A phenylalanine in a surface loop of the DUF4303 domain-containing protein from Fusobacterium offers a binder both an aromatic face to lean on and a backbone to hydrogen-bond with. An 88-residue helical minibinder is modelled against this site and altered by single substitutions, with each mutant compared to the best version so far, the working design. All structures and changes in binding described here come from computation, not experiment.

Target sequence: MEKEFNKNLYKEEIINLIKSSIEKLKREYPNYEVLTMSITSDFSSGISAIHFDSENFSKNYLQKEKEKYKYYLEKNDVEKAEIYKPTDEIRITNPADFELAFYIEISHNSFSLEDFEEEENYEGYTLLKEVLKENYDYIIKELKVNSNFELTYNDEEDWYNSIN

Starting binder sequence: EEKNDLLKILAKFIKKSRSKKRREAKLVIKALEKFDEDPIDFILEKIETKFERKKSKDPKDKEKIKQMAIMMFFNHFFKKLERYRRKQ

Here is the predicted structure of the unmutated complex.
């Protein structure tokens, strides 16, 4: 096994990304109430990003989705309607659609892109989940969080997996 | 016209992808090219908004971040369609 995945460095990179994102958010948007915070790692590109969303932005986005959903249902185009069917009642569940999508990003030094295949990406996703669990209390302490706050992460199949 | 230019740029961007998931996204993009105006406009508006208003602090990573965003949008739509078809 010729992997160059430095697990300790990856954890450090994610922790530093979390701390930097919170410091940046407090500086730029000191009154921002976070409905959803998402950390996404793409091991095939070597990029991790942090995304923030608010309740009002999610509500407006979901209203737009519902309108398109109804439009395609009325046209009897059920497959296109499904593209716009909301996946949650109160929040956006794709971090690329968040109000502050890609708010901060890093390029990882902890692994080589040539060493990752789909099966090997699984180890990194497990580590991402572990880091988020270990830092959950820090995150909710440092942020102004909504009563429905969720911390989310991606795995290989879904971009929306909630911690707790 | 502007939508067609954006679609061509996105298609070039995805062709440079290295993973199986990026190849799946290319197939989804080809399927989306047959869409009428509304679904394509919705995706293009999201991509334009996210990239034009947000500046990458590291220019060498800008292409990688754009690829990640494109994959996130299309993976989201592909998974919705997959879930629907499995229920049928």
């Amino acid at each position: 096994m010729e992997k160059e995945f430095n697990k300790n460095l990856y954890k450090e990179e994610i922790i530093n990304l979390i701390k930097s994102s919170i410091e940046k958010l407090k500086r730029e948007y000191p009154n921002y109430e976070v409905l959803t915070m998402s950390i996404t790692s793409d091991f095939s590109s070597g990029i991790s990003a942090i995304h923030f969303d608010s309740e009002n932005f999610s509500k407006n986005y979901l209203q737009k989705e519902k309108e398109k959903y109804k439009y395609y249902l009325e046209k009897n185009d059920v497959e296109k309607a499904e593209i716009y069917k909301p996946t949650d009642e109160i929040r956006i569940t794709n971090p690329a659609d968040f109000e502050l999508a890609f708010y901060i990003e890093i390029s990882h030094n902890s692994f080589s892109l040539e060493d990752f295949e789909e099966e090997e990406n699984y180890e990194g996703y497990t580590l991402l989940k572990e880091v988020l669990k270990e830092n959950y209390d820090y995150i909710i302490k440092e942020l102004k969080v909504n009563s429905n706050f969720e911390l989310t992460y991606n795995d290989e199949e879904d971009w929306y997996n909630s911690i707790n | 016209e502007e939508k067609n230019d954006l679609l061509k740029i996105l298609a070039k961007f995805i062709k440079k992808s290295r993973s199986k998931k990026r190849r799946e996204a290319k197939l989804v993009i080809k399927a989306l090219e047959k869409f009428d105006e509304d679904p394509i406009d919705f995706i293009l508006e999201k991509i334009e908004t996210k990239f034009e208003r947000k500046k990458s602090k590291d220019p060498k990573d800008k292409e990688k971040i754009k690829q990640m965003a494109i994959m996130m949008f299309f993976n989201h739509f592909f998974k919705k369609l997959e879930r629907y078809r499995r229920k049928q």

The phenylalanine is target Phe102. In the starting model, Ile65, Met68, Ala69 and Met72 of the binder's fourth helix gather around it, and both methionines also reach target Trp159. Farther along that helix, binder Phe77 and Lys80 meet target Ile83. The third helix lays Phe42 against target Tyr84 and brings Lys46 and Lys50 to target Asp97.

The Lys20Pro substitution, in the binder's second helix, sends computed binding sharply down. The lysine only grazes target Glu118, yet the mutant cannot be placed on the target with confidence. Since there is so little contact to lose, the backbone is the likelier cause: proline has no amide hydrogen and restricts the angles the chain can adopt.

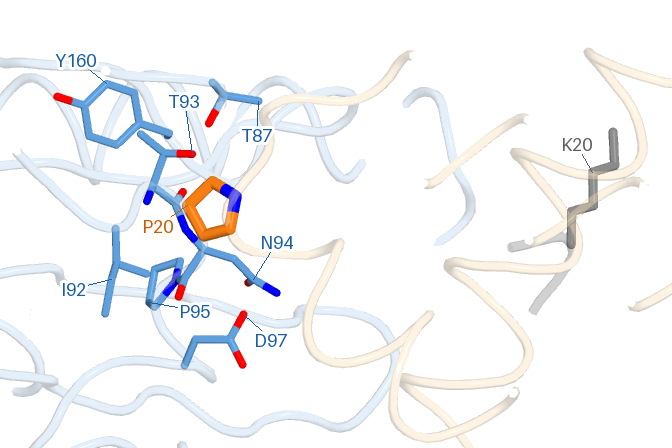
Lys20Pro overlaid on the earlier pose near target Asn94, Pro95 and Asp97, with the old side chain in gray, the new one in orange and target residues in blue. In every panel, a dashed line is a polar contact in that particular model; the description keeps to bonds found in a majority of the models.

With Ile65His, in the fourth helix, computed binding goes far down. Isoleucine rests against target Phe102 and Glu105, whereas the histidine mutant has no reliable bound arrangement. A flat, polar imidazole is probably a poor replacement for a branched hydrocarbon beside the phenyl ring.

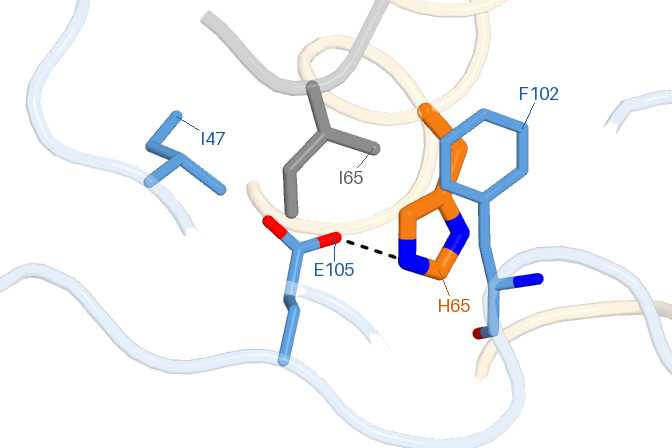
Ile65His with target Ile47, Phe102 and Glu105.

Lys21Tyr, in the second helix, takes computed binding steeply down. The original lysine makes only glancing contact with target Glu118, and the mutant's position on the target is uncertain. Losing a positive charge near an acidic surface may matter, but so faint a contact does not explain so large an effect.

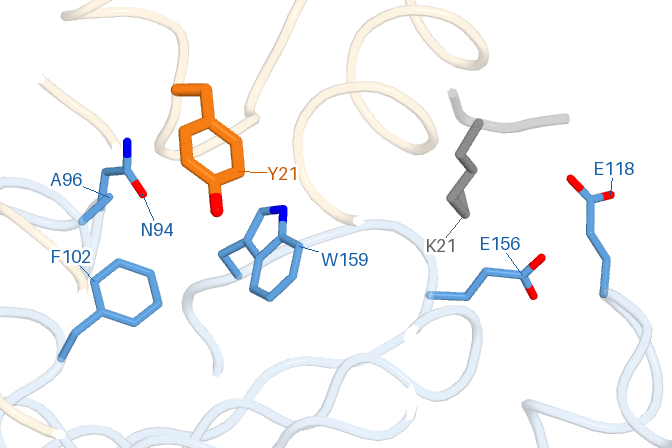
Lys21Tyr overlaid on the earlier pose, with target residues including Glu118, Glu156 and Trp159.

In the Pro39Val mutant, computed binding goes up. This third-helix position lies at the margin of the interface, where proline brushes target Lys80 and Tyr84 and valine brushes target Glu79. Some contacts even disappear, those of binder Phe35 with target Ile83 and of binder Lys50 with target Phe98 and Ala101. The gain may therefore come from freeing the helix of proline's constraints. This mutant becomes the working design.

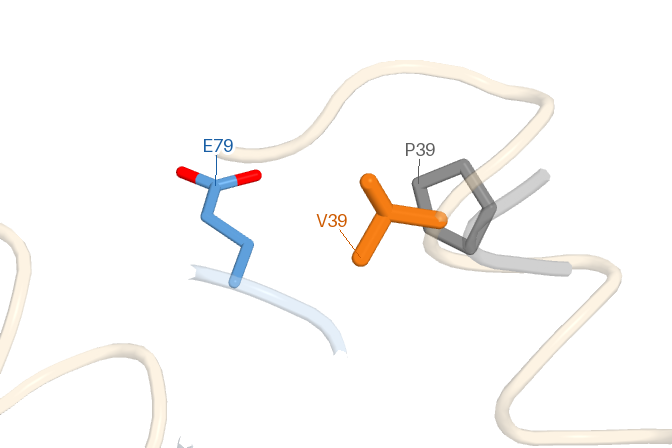
Pro39Val beside target Glu79, with the earlier binder overlaid on the mutant's pose.

Lys20Trp leaves computed binding about where it was. In the working design the lysine skims target Ser44 and Tyr122, and the indole that replaces it settles against Ser44 to no evident advantage. Tolerance of so different a side chain supports the idea that proline's trouble here lies in the backbone. Lysine is retained.

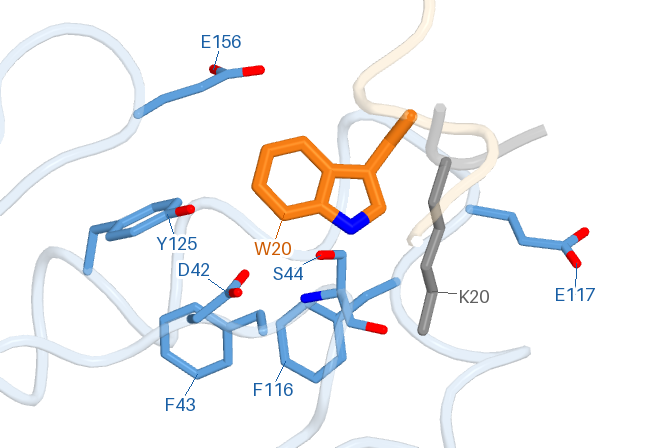
Lys20Trp among target residues including Ser44, Phe116 and Tyr125.

The fourth-helix substitution Met68Tyr drives computed binding far down. Methionine fits among target Thr40, Asp42, Phe102 and Trp159, and with tyrosine no dependable complex emerges. A slender, flexible thioether can follow the contours of such a site, while a rigid phenol ring probably cannot.

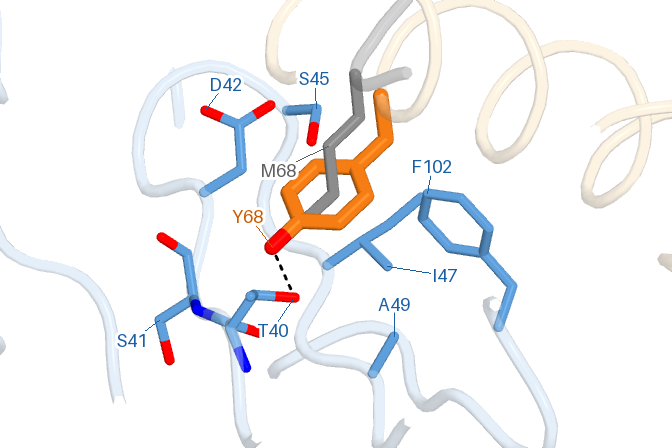
Met68Tyr with target residues including Thr40, Asp42, Ile47 and Phe102.

When Glu24Asp shortens an acidic side chain in the second helix, computed binding goes up. Glutamate has no lasting contact with the target, and aspartate only just reaches target Ser44. Elsewhere, binder Phe73 loses its contact with target Asp97. The charge is unchanged, and these small differences offer no clear reason for the gain. Asp24 joins Val39 in the working design.

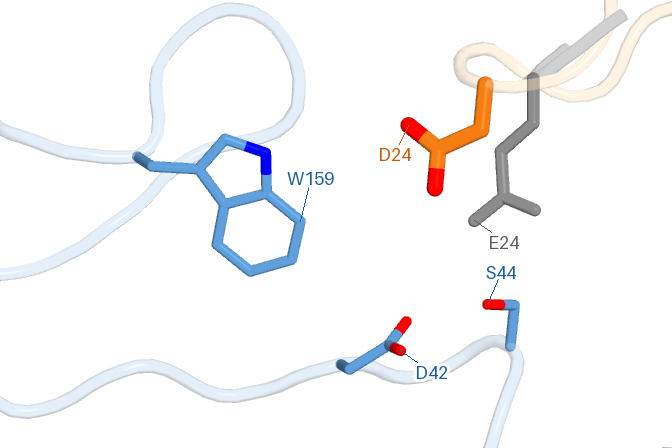
Glu24Asp with target Asp42, Ser44 and Trp159.

Lys80Val, in the binder's fourth helix, brings computed binding down. The lysine lies along target Ile83 and Thr87 and donates hydrogen bonds to the backbone of target Ile83 and Lys85. Valine touches target Glu82 instead. It has neither the reach nor the ammonium group to engage those backbone carbonyls, which plausibly accounts for the loss.

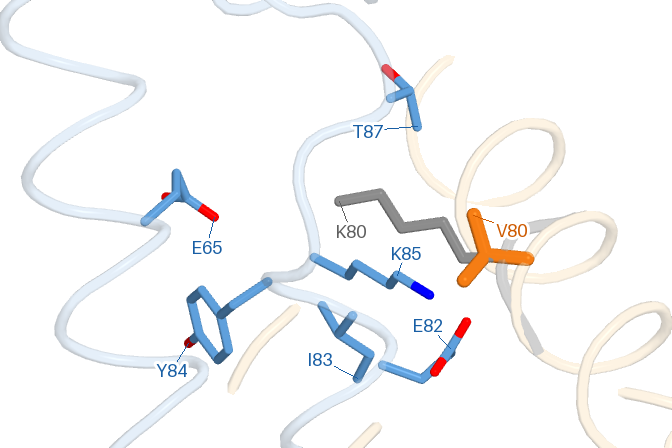
Lys80Val with target residues including Glu82, Ile83, Lys85 and Thr87.

After Lys46Arg, in the third helix, computed binding is essentially unchanged. In the working design this lysine forms a salt bridge with target Glu65 and lies against target Ile83 and Tyr84. Arginine keeps only the tyrosine as a partner, adding a hydrogen bond to it, while binder Asp38 gains a salt bridge to target Lys80. The exchanges appear to cancel, and the substitution is not kept.

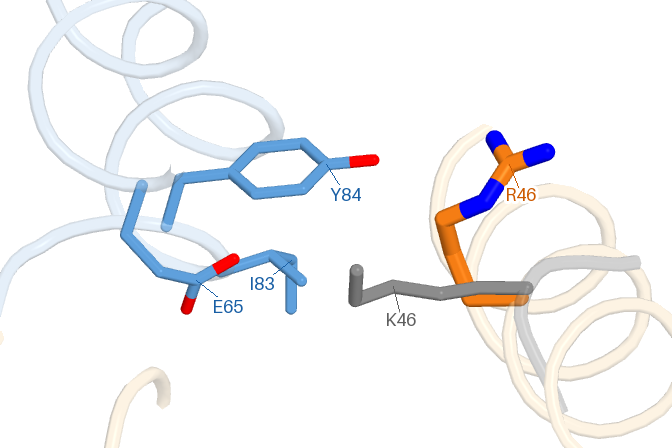
Lys46Arg with target Glu65, Ile83 and Tyr84.

Phe77Met holds computed binding roughly level. Either side chain extends from the fourth helix to cover target Ile83, which suggests that this contact needs nonpolar bulk more than an aromatic ring. The mutant also pairs binder Asp38 with target Lys80 and returns binder Phe73 to target Asp97, without net benefit. Phenylalanine stays.

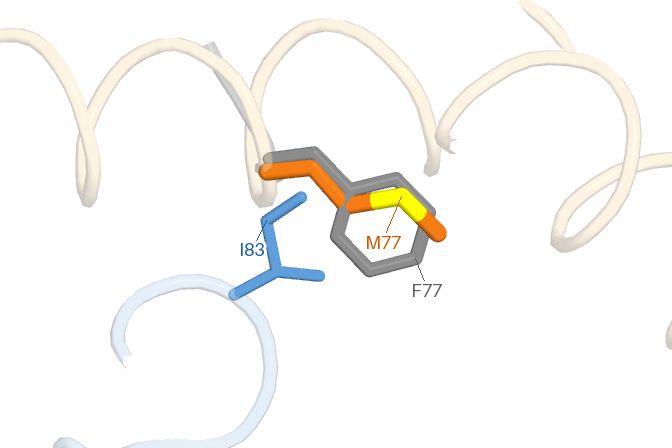
Phe77Met beside target Ile83.

One helical turn away, Phe73Val moves computed binding down. The phenyl ring sits on target Ala96, whereas valine scarcely reaches Ala96 or Asn94, and the binder shifts on the target. Binder Val39 picks up target Ile83 and binder Lys46 engages target Tyr61 and Asp97, but binder Phe42 leaves target Tyr72 and Lys80, and binder Ile43 leaves Ile83. The larger side chain seems to help set how the whole binder is seated.

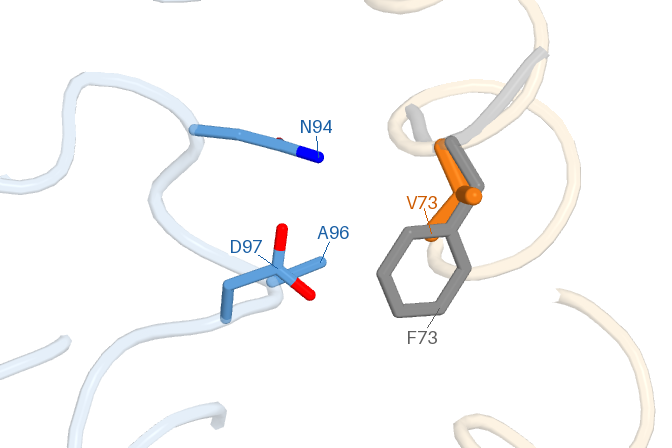
Phe73Val with target Asn94, Ala96 and Asp97.

For the binder's Lys80Glu mutant, computed binding goes down sharply. No trustworthy placement remains to compare with the lysine's hold on the backbone of target Ile83 and Lys85. A carboxylate cannot donate those hydrogen bonds, and repulsion from nearby target Glu65 and Glu82 may be why it fares worse than valine.

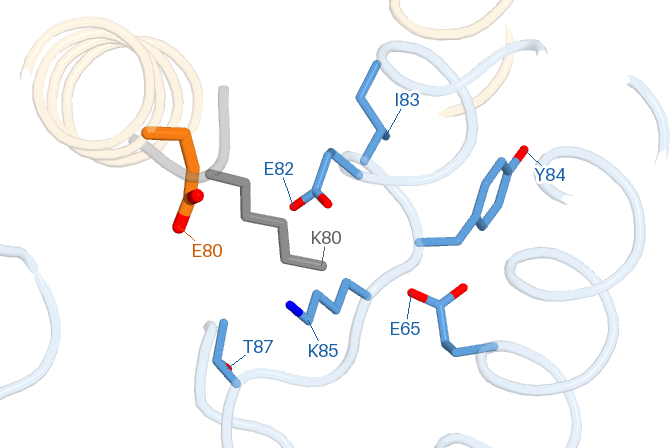
Lys80Glu overlaid on the earlier pose, near target Glu65, Glu82, Ile83 and Lys85.

Asp38Gln, in the third helix, pulls computed binding a long way down. The aspartate is only in light contact with target Lys80 in the working design, but the glutamine mutant finds no well-defined seat. A negative charge may be useful here, since this pair forms a salt bridge in other models. The size of the drop is still more than the contact explains.

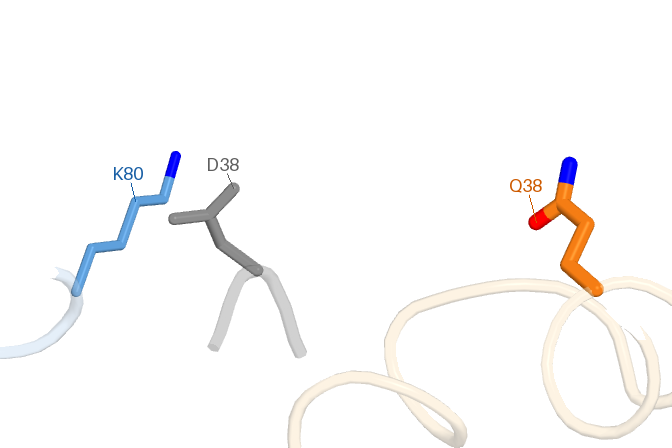
Asp38Gln overlaid on the earlier pose beside target Lys80.

The loop substitution Arg18Met makes no appreciable difference to computed binding. Arginine flanks target Glu114 and Glu117 with minimal contact, and methionine finds no consistent partner. The charge at this peripheral position appears to contribute little, and the working design keeps its arginine.

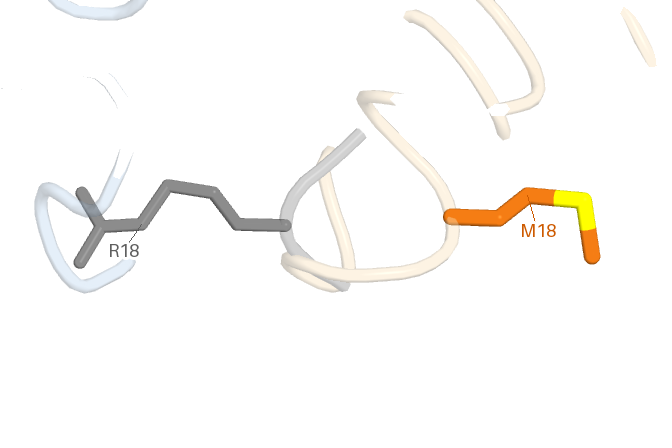
Arg18Met, with the earlier binder overlaid on the mutant's pose and no target residue near enough to draw.

With Lys80Tyr in the binder, computed binding goes steeply down. The mutant has no convincing docked position, so its contacts cannot be read. Tyrosine can donate a hydrogen bond, but its bulky, neutral ring is unlikely to reproduce the way lysine runs past target Ile83 and Thr87 to the backbone. Taken with valine and glutamate, it points to a need for a long, flexible chain with a positive tip.

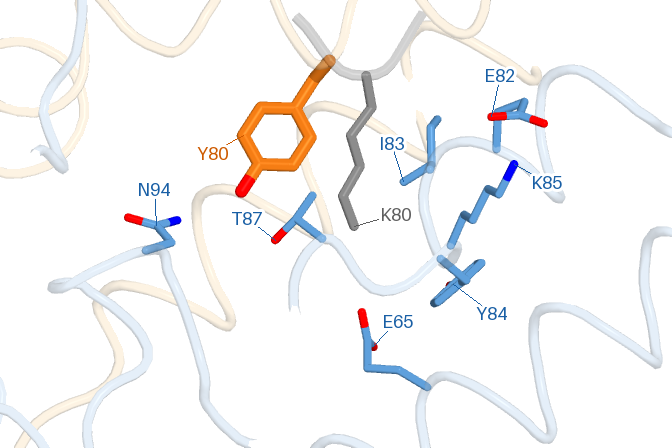
Lys80Tyr overlaid on the earlier pose, near target Glu65, Ile83, Lys85 and Thr87.

Phe42Asp replaces a ring with a carboxylate in the binder's third helix, and computed binding goes up. Phenylalanine nestles among target Tyr72, Lys80, Ile83 and Tyr84. Aspartate instead makes a salt bridge to target Lys68 and a hydrogen bond to target Tyr84, a reminder that lysines and tyrosines offer polar ends as well as nonpolar sides.

The binder also shifts. Its Lys20 meets target Phe116, its Lys34 pairs with target Glu79, and its Phe35 regains target Ile83. In exchange, binder Ile43 and Lys46 come away from Ile83, and binder Arg23 from target Glu156. The benefit may arise from the new polar bonds, the new seating or both. Asp42 is carried into the working design.

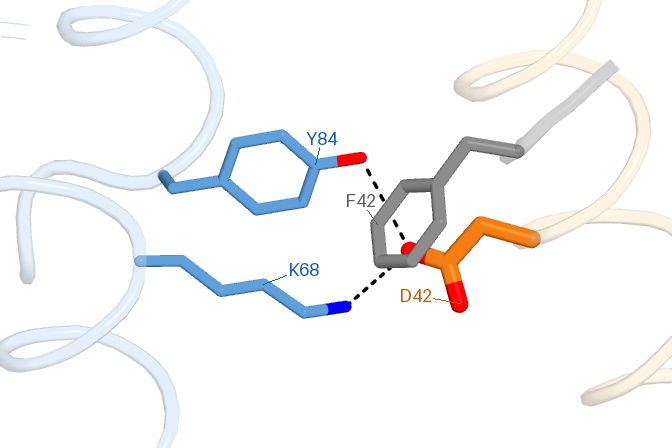
Phe42Asp with target Lys68 and Tyr84, the earlier binder overlaid on the mutant's pose.

Arg23Lys, in the second helix, turns computed binding downward. Neither residue keeps a regular contact with the target, and both are positive, so there is no local explanation. Farther off, binder Lys20 parts from target Phe116 and binder Lys34 from target Glu79, while binder Leu81 and Tyr84 gain contacts with target Ile83 and Glu79, respectively. The effect is presumably indirect, and arginine remains.

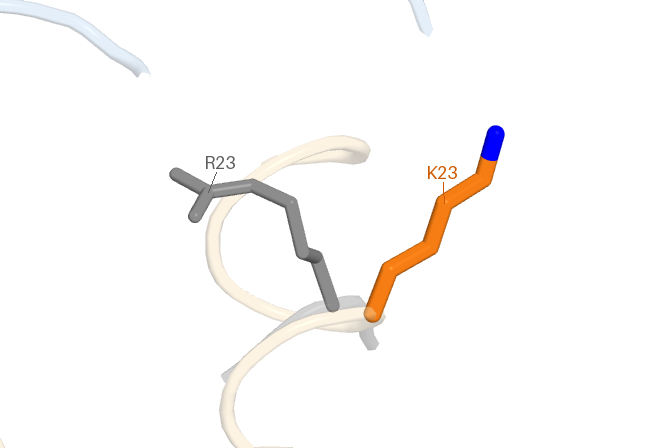
Arg23Lys, with the earlier binder overlaid on the mutant's pose and no target residue within drawing range.

In the fourth-helix mutant Asn75Asp, computed binding goes down. Both side chains lie against target Trp159, but aspartate adds a negative charge by a loop that already carries target Glu157 and Asp158. Binder Asp36 also comes close to the like-charged target Asp77. Binder Tyr84 gains a contact with target Glu79, while binder Lys20 and Lys34 again lose their partners. Charge repulsion is a reasonable reading, and asparagine is retained.

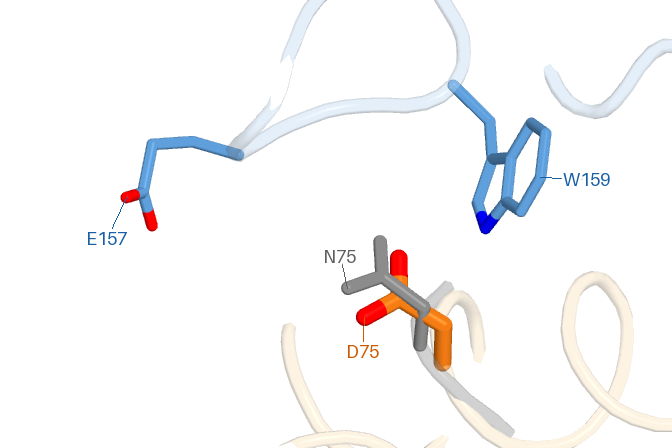
Asn75Asp with target Glu157 and Trp159.

The best design overall combines Glu24Asp, Pro39Val and Phe42Asp. Its computed binding is far above that of the starting binder, and its interface is predicted with confidence.

Final binder sequence: EEKNDLLKILAKFIKKSRSKKRRDAKLVIKALEKFDEDVIDDILEKIETKFERKKSKDPKDKEKIKQMAIMMFFNHFFKKLERYRRKQ

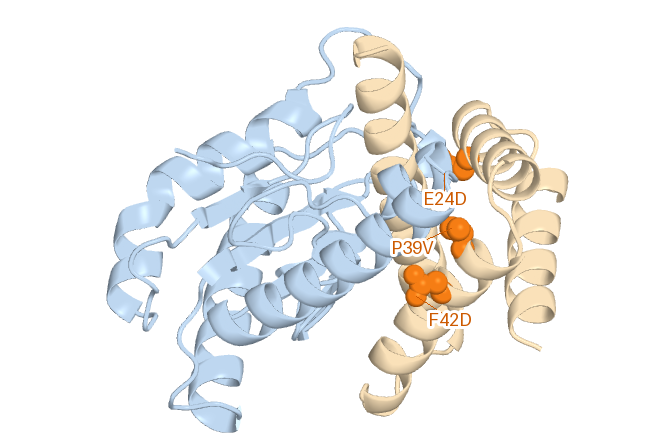
The whole final complex, with the target in pale blue, the binder in pale orange and the side chains of Glu24Asp, Pro39Val and Phe42Asp as orange spheres.

Against this target, the predictions favor a helix that presents well-fitted nonpolar side chains to target Phe102, Trp159 and Ala96. Binder Ile65, Met68, Ala69, Met72 and Phe73 make up that face, although Ala69 and Met72 are supported by modelled contacts alone. Position 65 suits a branched hydrocarbon, 68 a flexible chain and 73 a large ring, while either phenylalanine or methionine at 77 can cover target Ile83. At binder position 80 the preference is for lysine, which bonds to the target backbone and, in the final model, pairs with target Glu65.

Around this core, the predictions favor charges matched to their local partners. Binder Asp38 and Asp42 face target Lys80 and Lys68, binder Lys46 or an arginine in its place serves near the target's acidic residues, and neutral Asn75 suits the edge of target Trp159. They also prefer binder Lys21, Arg23 and Asp24, for reasons the contacts leave open, and valine over proline at 39. The binder changes they disfavor are proline at 20, polar rings at 65 and 68, a small side chain at 73, removal of the charge at 38 or 80, and an acid at 75 or 80.